# Editing a minibinder against an EthD family reductase

The surface covered by the binder lay on an EthD family reductase from Chloroflexota. It combined a helical stretch bearing both hydrophobic and acidic side chains with neighbouring strands and loops that contributed methionines and arginines. The binder was a helical miniprotein of 91 residues. All structures and outcomes described here were computed, and none was measured in an experiment.

Target sequence: MKQEFGNALMVVFMEPESGTEREFNEWYNEHHVPERVSVPGILSARRYELADGEGALKYLAIYELENEEVLHSEDYLKNVEESTPMNFPRPKVQRLVYRQSFPESGAYEDKS

Starting binder sequence: KEEFLRELDEISRELDSDPELRDPERALERIEEIYERIPESMVKEWEYLKKKYAALREEEKELLKKGASREELVEIAKRKVRLIISMLEPY

In silico complex, binder last:
Amino acid sequence: MKQEFGNALMVVFMEPESGTEREFNEWYNEHHVPERVSVPGILSARRYELADGEGALKYLAIYELENEEVLHSEDYLKNVEESTPMNFPRPKVQRLVYRQSFPESGAYEDKS
Amino acid sequence: KEEFLRELDEISRELDSDPELRDPERALERIEEIYERIPESMVKEWEYLKKKYAALREEEKELLKKGASREELVEIAKRKVRLIISMLEPY
């Protein structure tokens, strides 16, 4: 079982200051993502780079959550408090939480 | 909210600066002033922040009673700053 779907997503957009992109990505890939995914109920994470479009932050992280209540749990809050801090200037950040509306669970697949 | 984060980042940088120049007691005063100004609505997990900050206040009181070193005061100031920042902008 490689991937399970939860019922919520945490969606984090970030844009680092000019000249800090290497440090930002190293921190994200080597420390931040592994640390977040270690939280019970955070099922997986993927990072993306903006490929097309305007007016958006360059980087995106998507976390698959069992449900949105994970983000209120003591395990999550302790993880946020104790995780590896950034060693570069604070990036621009937008964080959103989405609850799955369709299908009610799992993923829609066009096939049989 | 960005103003609070900037003030806290400034304090964090000062706490990491030259040991002879940093002033942890002044930093703790500034942190307290900032904390008291943060509206509840700005922090989604306000109850968690409130509980953890209260615990740090108690640790600070104990450190001061026993005559804490400058390094101990710097450390608790850093912990307070880290806690507030992480709750203002979790990710």

In the starting model, the binder's first helix met the target's Arg90. Its third and fourth helices and the loop before the third lay along the target's helical stretch, from His72 to Glu81. Its C-terminal tail reached the target's Met14, His32, Val93 and Arg95. Each candidate was made by editing the best design so far and was compared with that design.

## Leucine 83 to tyrosine and isoleucine 85 to threonine

Changing leucine 83 to tyrosine and isoleucine 85 to threonine, both in the binder's fourth helix, greatly reduced predicted binding. Leu83 had rested against the target's Glu81, while Ile85 had only grazed the target's Arg90. The candidate could not be placed reliably on the target and was discarded. A bulky ring may have crowded the interface, or the polar threonine may have unsettled the helix, but the two effects could not be separated.

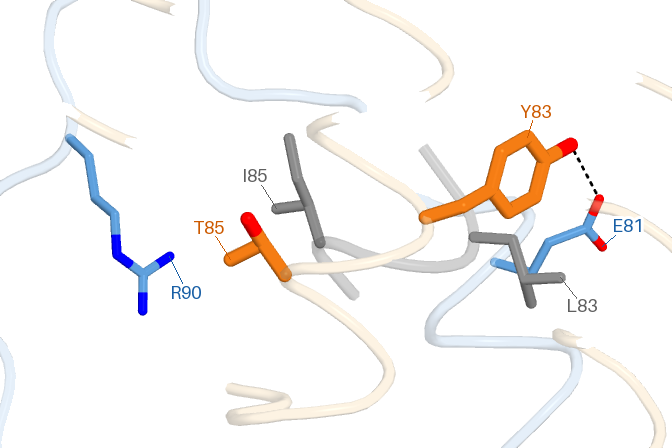
Leucine 83 to tyrosine and isoleucine 85 to threonine, with old side chains in gray, new ones in orange and the target's Glu81 and Arg90 in blue. Here and below, any dashes link polar atoms that lie close in one sampled model; a bond that most other predictions lack is treated as absent in the text.

## Aspartate 9 to lysine

The modelled interaction got weaker when aspartate 9, in the binder's first helix, was changed to lysine. The aspartate had formed a salt bridge with the target's Arg90, and without it no dependable binding position emerged. Reversing the charge both removed an attraction and introduced a possible repulsion, either of which could have been responsible. Asp9 stayed.

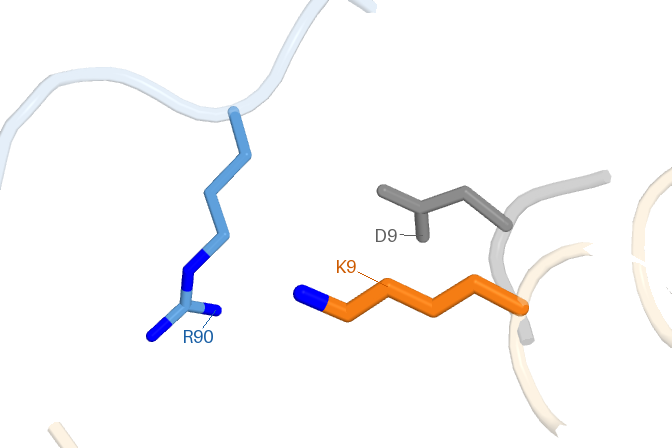
Aspartate 9 to lysine, with the target's Arg90.

## Glutamate 89 to arginine and tyrosine 91 to isoleucine

Two edits in the binder's tail, glutamate 89 to arginine and tyrosine 91 to isoleucine, left predicted binding essentially unchanged. Arg89 still touched the target's Val93 but gave up the salt bridge to its Arg90. Ile91 kept the tyrosine's contacts with the target's Met14, Trp27 and His32 and the backbone hydrogen bond to Arg36, losing Met86 and the bond to His32.

Elsewhere, the binder's Pro90 gained contact with the target's Val80, and its Lys51 lost a salt bridge to the target's Glu74. Gains and losses may have cancelled, and neither edit was kept.

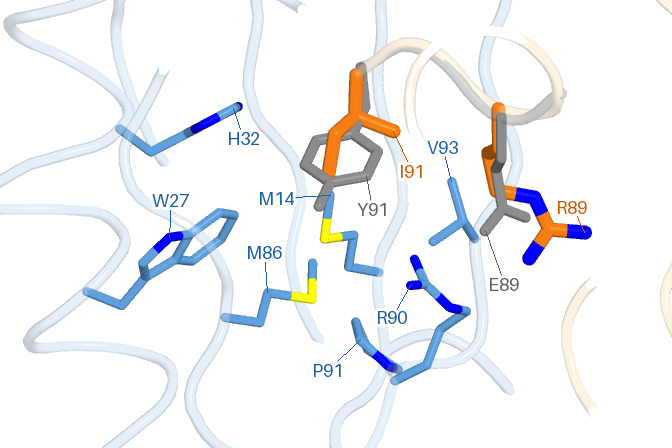
Glutamate 89 to arginine and tyrosine 91 to isoleucine, with target residues including Met14, Trp27, His32, Arg90 and Val93.

## Tyrosine 91 to arginine

With tyrosine 91 changed to arginine, the candidate ranked about the same. The arginine still lay against the target's Met14 and Met86, and its backbone still bonded to Arg36. It lost Trp27 and His32 and brought a positive charge near the target's Arg90. This tolerance suggested that the aromatic ring was dispensable, though the edit offered no reason to keep it.

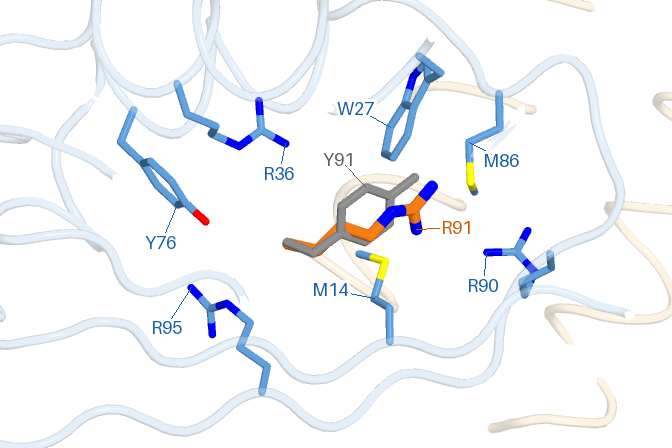
Tyrosine 91 to arginine, with target residues including Met14, Trp27, Arg36, Met86 and Arg90.

## Lysine 52 to arginine

Changing lysine 52 to arginine in the binder's third helix improved predicted binding. The lysine had scarcely reached the target's Glu81, whereas the arginine lay against it and formed a salt bridge. Arginine's longer reach and broad charged group probably suited this carboxylate better. Although the binder's Tyr91 lost its backbone hydrogen bond to the target's Arg36, this candidate became the best design so far.

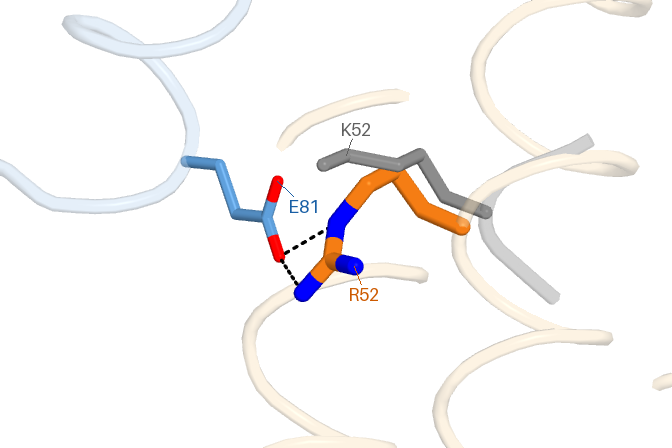
Lysine 52 to arginine, with the target's Glu81.

## Arginine 52 to isoleucine and leucine 83 to isoleucine

The candidate combining arginine 52 to isoleucine with leucine 83 to isoleucine ranked far worse. Both original side chains had contacted the target's Glu81, and after the edits no credible arrangement of the complex was found. Isoleucine could not supply the salt bridge at position 52, and its branching near the backbone may have fitted position 83 poorly. The share due to each edit was unknown, and both were dropped.

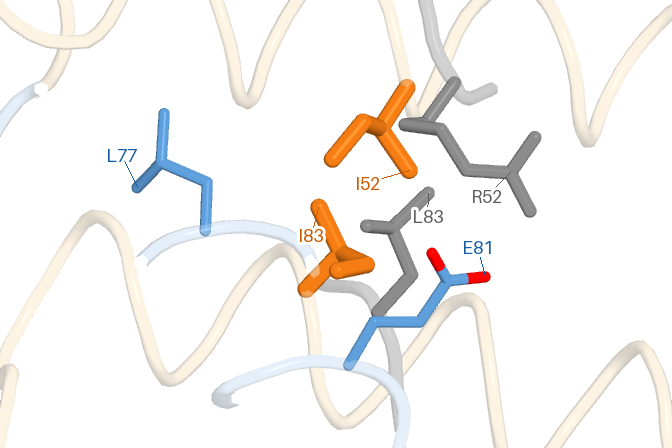
Arginine 52 to isoleucine and leucine 83 to isoleucine, with the target's Leu77 and Glu81.

## Tyrosine 48 to tryptophan

Predicted binding fell sharply when tyrosine 48, in the binder's third helix, was changed to tryptophan. The tyrosine had lain against the target's Leu77 and Glu81 and hydrogen-bonded to the latter. Tryptophan touched Leu77 and His72 but lost Glu81 altogether. The binder's Glu45 also came away from the target's Leu77, and its Met87 from Val80, suggesting that the larger ring disturbed the surrounding fit. Tyr48 was retained.

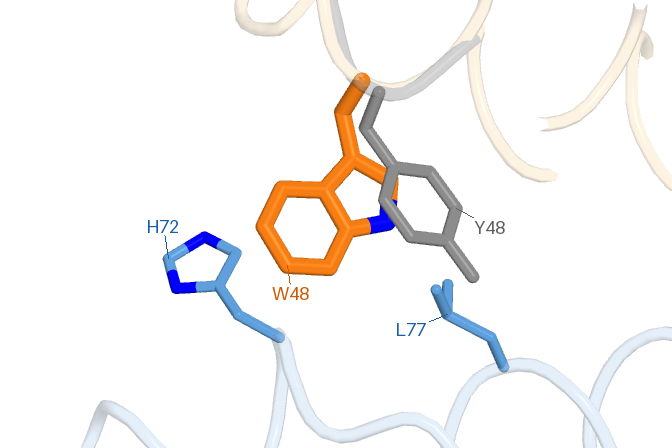
Tyrosine 48 to tryptophan, with the old binder laid onto the new pose and the target's His72 and Leu77 drawn.

## Aspartate 9 to asparagine

Changing aspartate 9 to asparagine made no appreciable difference to predicted binding. The neutral side chain lost the salt bridge to the target's Arg90 and found no lasting partner, while the binder's Glu89 settled against that arginine. The bridge therefore seemed expendable, and the earlier lysine had more likely suffered from its positive charge. The edit was not adopted.

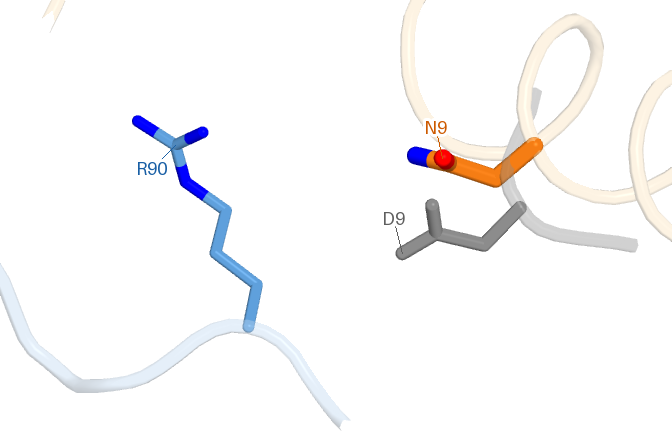
Aspartate 9 to asparagine, with the target's Arg90.

## Tyrosine 91 to leucine

The modelled interaction got stronger with tyrosine 91 changed to leucine. This last residue of the binder kept the target's Met14 and exchanged side-chain contacts with Trp27, His32 and Met86 for one with Val93. Its backbone now bonded to the target's Arg36 as well as His32. The binder's Leu5 also regained contact with the target's Arg90, and its Pro90 a backbone hydrogen bond to Arg95.

A compact hydrophobic side chain may have let the tail sit more comfortably against the target's strands. Leu91 joined Arg52 in the best design so far.

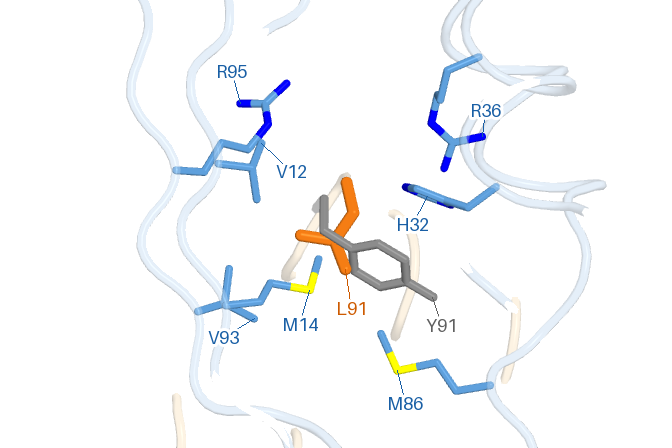
Tyrosine 91 to leucine, with target residues including Met14, His32, Arg36, Met86, Val93 and Arg95.

## Leucine 83 to glutamate and leucine 91 to alanine

Editing leucine 83 to glutamate together with leucine 91 to alanine made the modelled interaction much weaker. The binder's position on the target became uncertain, and the candidate was rejected. Glu83 would have put a negative charge beside the target's Glu81, while Ala91 offered little to fill the space by the target's Met14 and Val93. Either could have contributed.

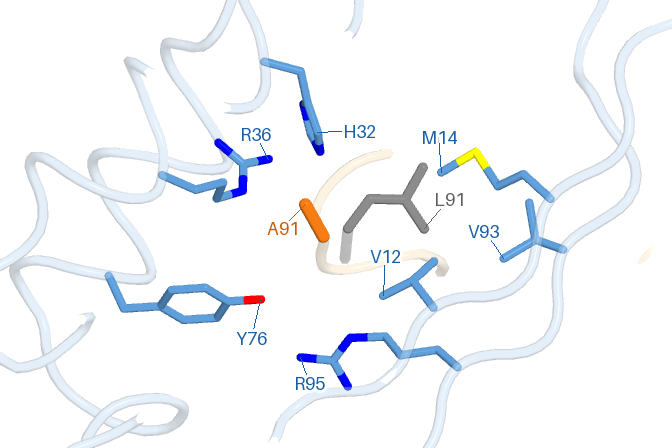
Leucine 91 to alanine, with the candidate laid onto the earlier design's pose and target residues including Met14 and Val93 drawn.

## Methionine 87 to glutamine

Methionine 87 to glutamine, in the binder's fourth helix, reduced predicted binding. The methionine had nestled against the target's Leu77 and Val80, which the glutamine only brushed. The two side chains are similar in length, so the likely cause was a polar amide facing a hydrophobic patch. Met87 remained.

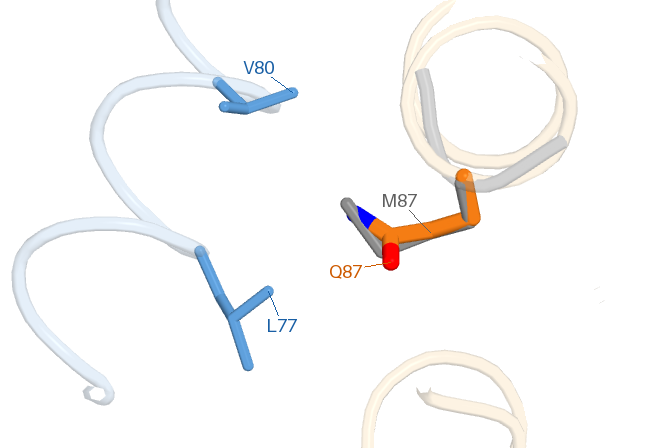
Methionine 87 to glutamine, with the target's Leu77 and Val80.

## Leucine 5 to valine

The candidate with leucine 5 changed to valine ranked worse and was set aside. Leucine had reached from the binder's first helix to lie against the target's Arg90, but the shorter valine hardly met it. The binder's Asp9 lost its salt bridge to that arginine, and its Glu89 left the target's Val93 while gaining a backbone hydrogen bond to Arg90. The leucine probably helped to hold this edge of the interface together.

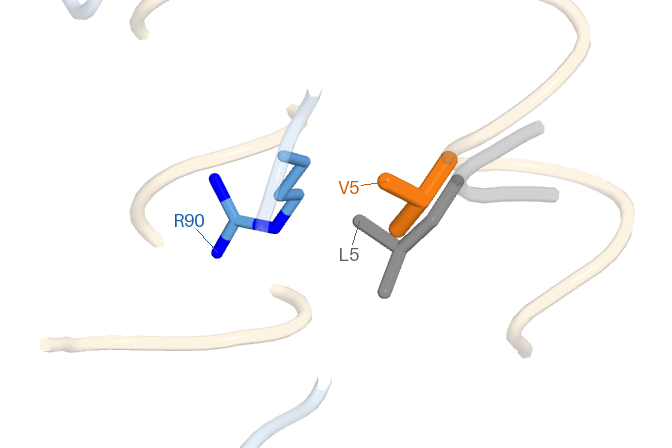
Leucine 5 to valine, with the target's Arg90.

## Proline 90 to glutamate and leucine 91 to valine

Predicted binding held steady after changing proline 90 to glutamate and leucine 91 to valine. Glu90 replaced the proline's backbone hydrogen bond to the target's Arg95 with side-chain contact and a salt bridge. Val91 kept the leucine's contacts, while the binder's Met87 lost touch with the target's Leu77. The new charge pair brought no net gain in this combination, and the edits were not carried forward.

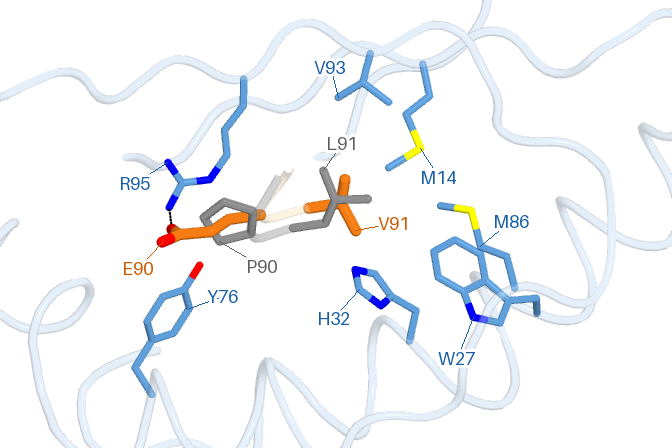
Proline 90 to glutamate and leucine 91 to valine, with target residues including Met14, His32, Val93 and Arg95.

## Leucine 21 to lysine and lysine 51 to arginine

Together, leucine 21 to lysine and lysine 51 to arginine improved predicted binding. Position 21, in a binder loop, had no persistent contact with the target before or after. Position 51, in the third helix, formed a salt bridge to the target's Glu74 with either side chain. The contacts thus did not explain the gain, and neither edit could be credited alone. Both entered the best design so far.

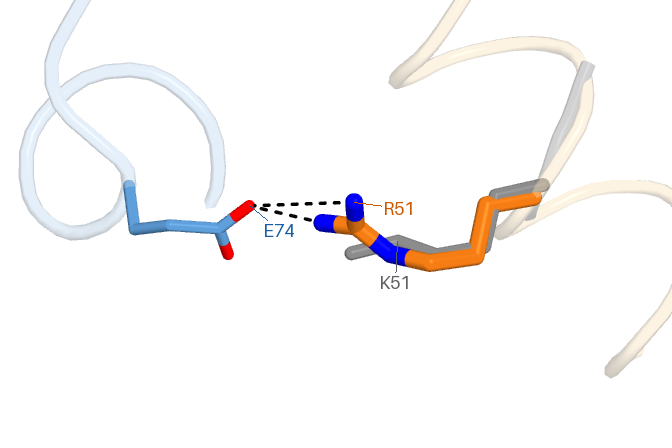
Lysine 51 to arginine, with the target's Glu74.

## Leucine 91 to valine

On its own, leucine 91 to valine left the modelled interaction about as strong. Valine preserved the contacts with the target's Met14 and Val93 and the backbone hydrogen bond to Arg36, and added one to His32. The binder's Met87 again lost the target's Leu77. The site appeared to accept either aliphatic side chain, and leucine was kept.

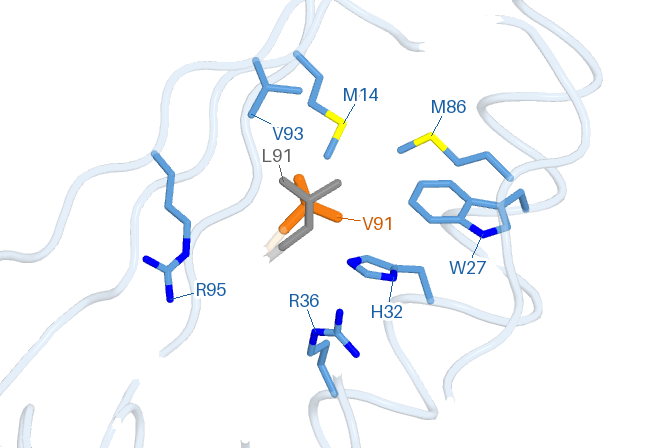
Leucine 91 to valine, with target residues including Met14, His32, Arg36 and Val93.

## Tyrosine 48 to histidine

Changing tyrosine 48 to histidine caused a large drop in predicted binding. Histidine kept the hydrogen bond to the target's Glu81 and the contact with Leu77, but no longer fitted closely against Glu74 or Glu81. The hydrogen bond was evidently not enough. Taken with the tryptophan result, this suggested that the site needed tyrosine's particular size and shape, and Tyr48 stayed in place.

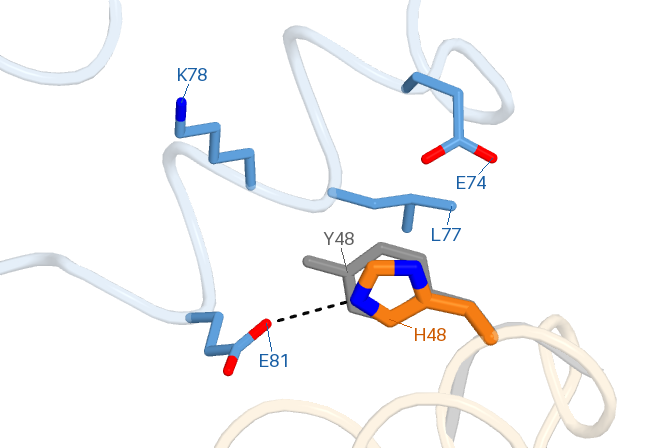
Tyrosine 48 to histidine, with the target's Glu74, Leu77, Lys78 and Glu81.

## Lysine 44 to arginine and glutamate 45 to aspartate

The candidate carrying lysine 44 to arginine and glutamate 45 to aspartate ranked about level and was not kept. In the loop before the binder's third helix, Arg44 reached the target's His72, where the lysine had made no lasting contact, but it also approached the target's positively charged Arg95. These effects may have offset each other. Asp45 preserved the hydrogen bond to His72 and the contacts with His72 and Leu77.

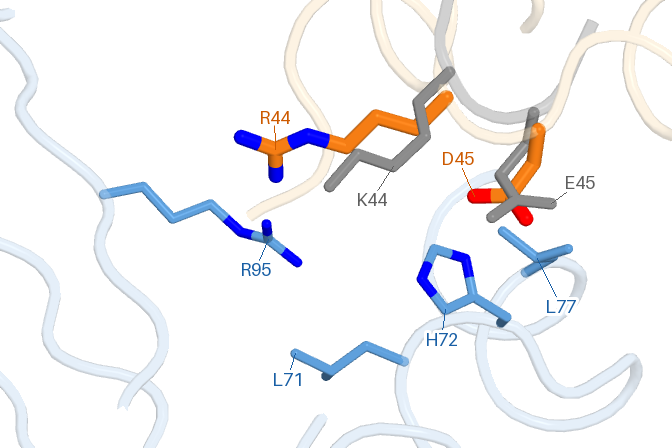
Lysine 44 to arginine and glutamate 45 to aspartate, with the target's Leu71, His72, Leu77 and Arg95.

## Tryptophan 46 to proline and proline 90 to aspartate

Tryptophan 46 to proline combined with proline 90 to aspartate weakened the modelled interaction. Neither residue at position 46 engaged the target, although proline could have distorted the binder's third helix. Asp90 touched the target's Arg95 without a salt bridge or the former backbone hydrogen bond. The binder's Leu91 gained the target's Trp27, but its Met87 lost Leu77 and Val80, and its Glu89 lost Val93. Either edit might have caused this loosening, and both were discarded.

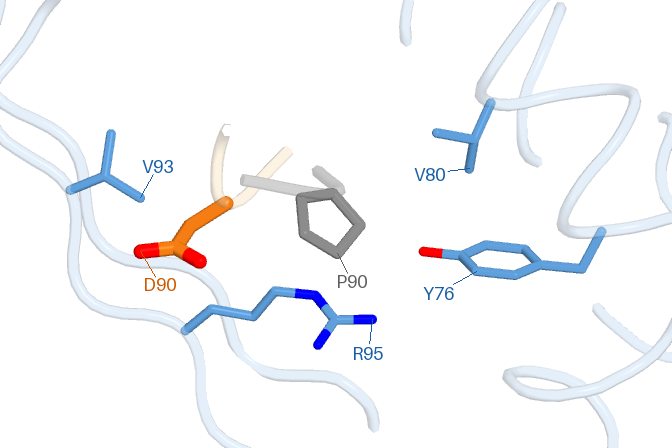
Proline 90 to aspartate, with the target's Tyr76, Val80, Val93 and Arg95.

## Glutamate 45 to aspartate

Predicted binding was much the same with glutamate 45 to aspartate alone. The shorter acid still hydrogen-bonded to the target's His72 and touched His72 and Leu77, though the binder's Leu91 slipped away from the target's Val93. Either acidic side chain seemed adequate here, and Glu45 was left in place.

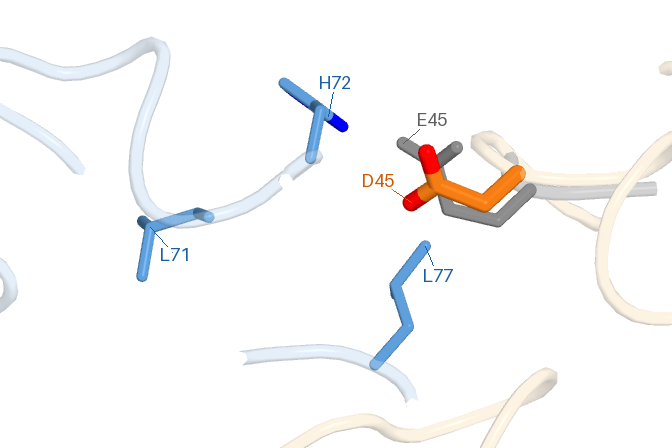
Glutamate 45 to aspartate, with the target's Leu71, His72 and Leu77.

## The final design

The best design overall carried four edits: leucine 21 to lysine, lysine 51 to arginine, lysine 52 to arginine and tyrosine 91 to leucine. It ranked far better than the starting design, and its interface was predicted with confidence.

Final binder sequence: KEEFLRELDEISRELDSDPEKRDPERALERIEEIYERIPESMVKEWEYLKRRYAALREEEKELLKKGASREELVEIAKRKVRLIISMLEPL

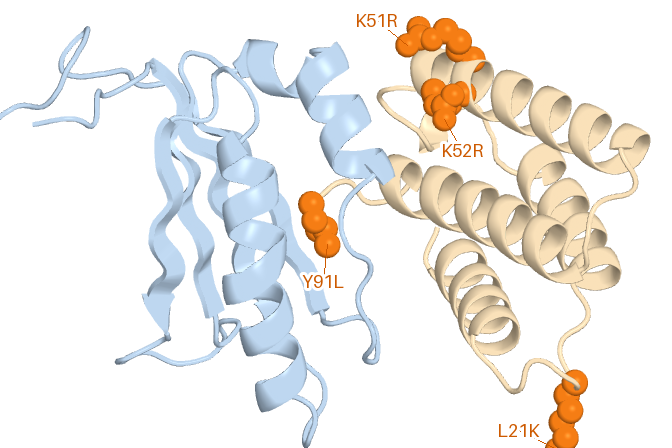
The whole final complex, with the target in pale blue, the binder in pale orange and the side chains that differ from the start as orange spheres.

## What this target wants from a binder

Against the target's helical stretch, the predictions favored tyrosine at binder position 48, spanning Glu74, Leu77 and Glu81, and hydrophobic methionine at 87, covering Leu77 and Val80. They favored arginine at 52 for the target's Glu81. Arginine at 51 paired with the target's Glu74, although its advantage appeared only alongside Lys21. Either acid served at 45, beside the target's His72. Leucine was the safest choice at 83, since every candidate replacing it ranked far worse, though each carried a second edit.

In the binder's tail, the predictions favored leucine or valine at 91, beside the target's Met14 and Val93, with the backbone free to bond to Arg36. Near the target's Arg90, they favored leucine at binder position 5 and an acidic or neutral polar residue at 9.

The changes they disfavored were a larger or smaller ring at 48, a polar amide at 87, a shorter side chain at 5 and a positive charge at 9.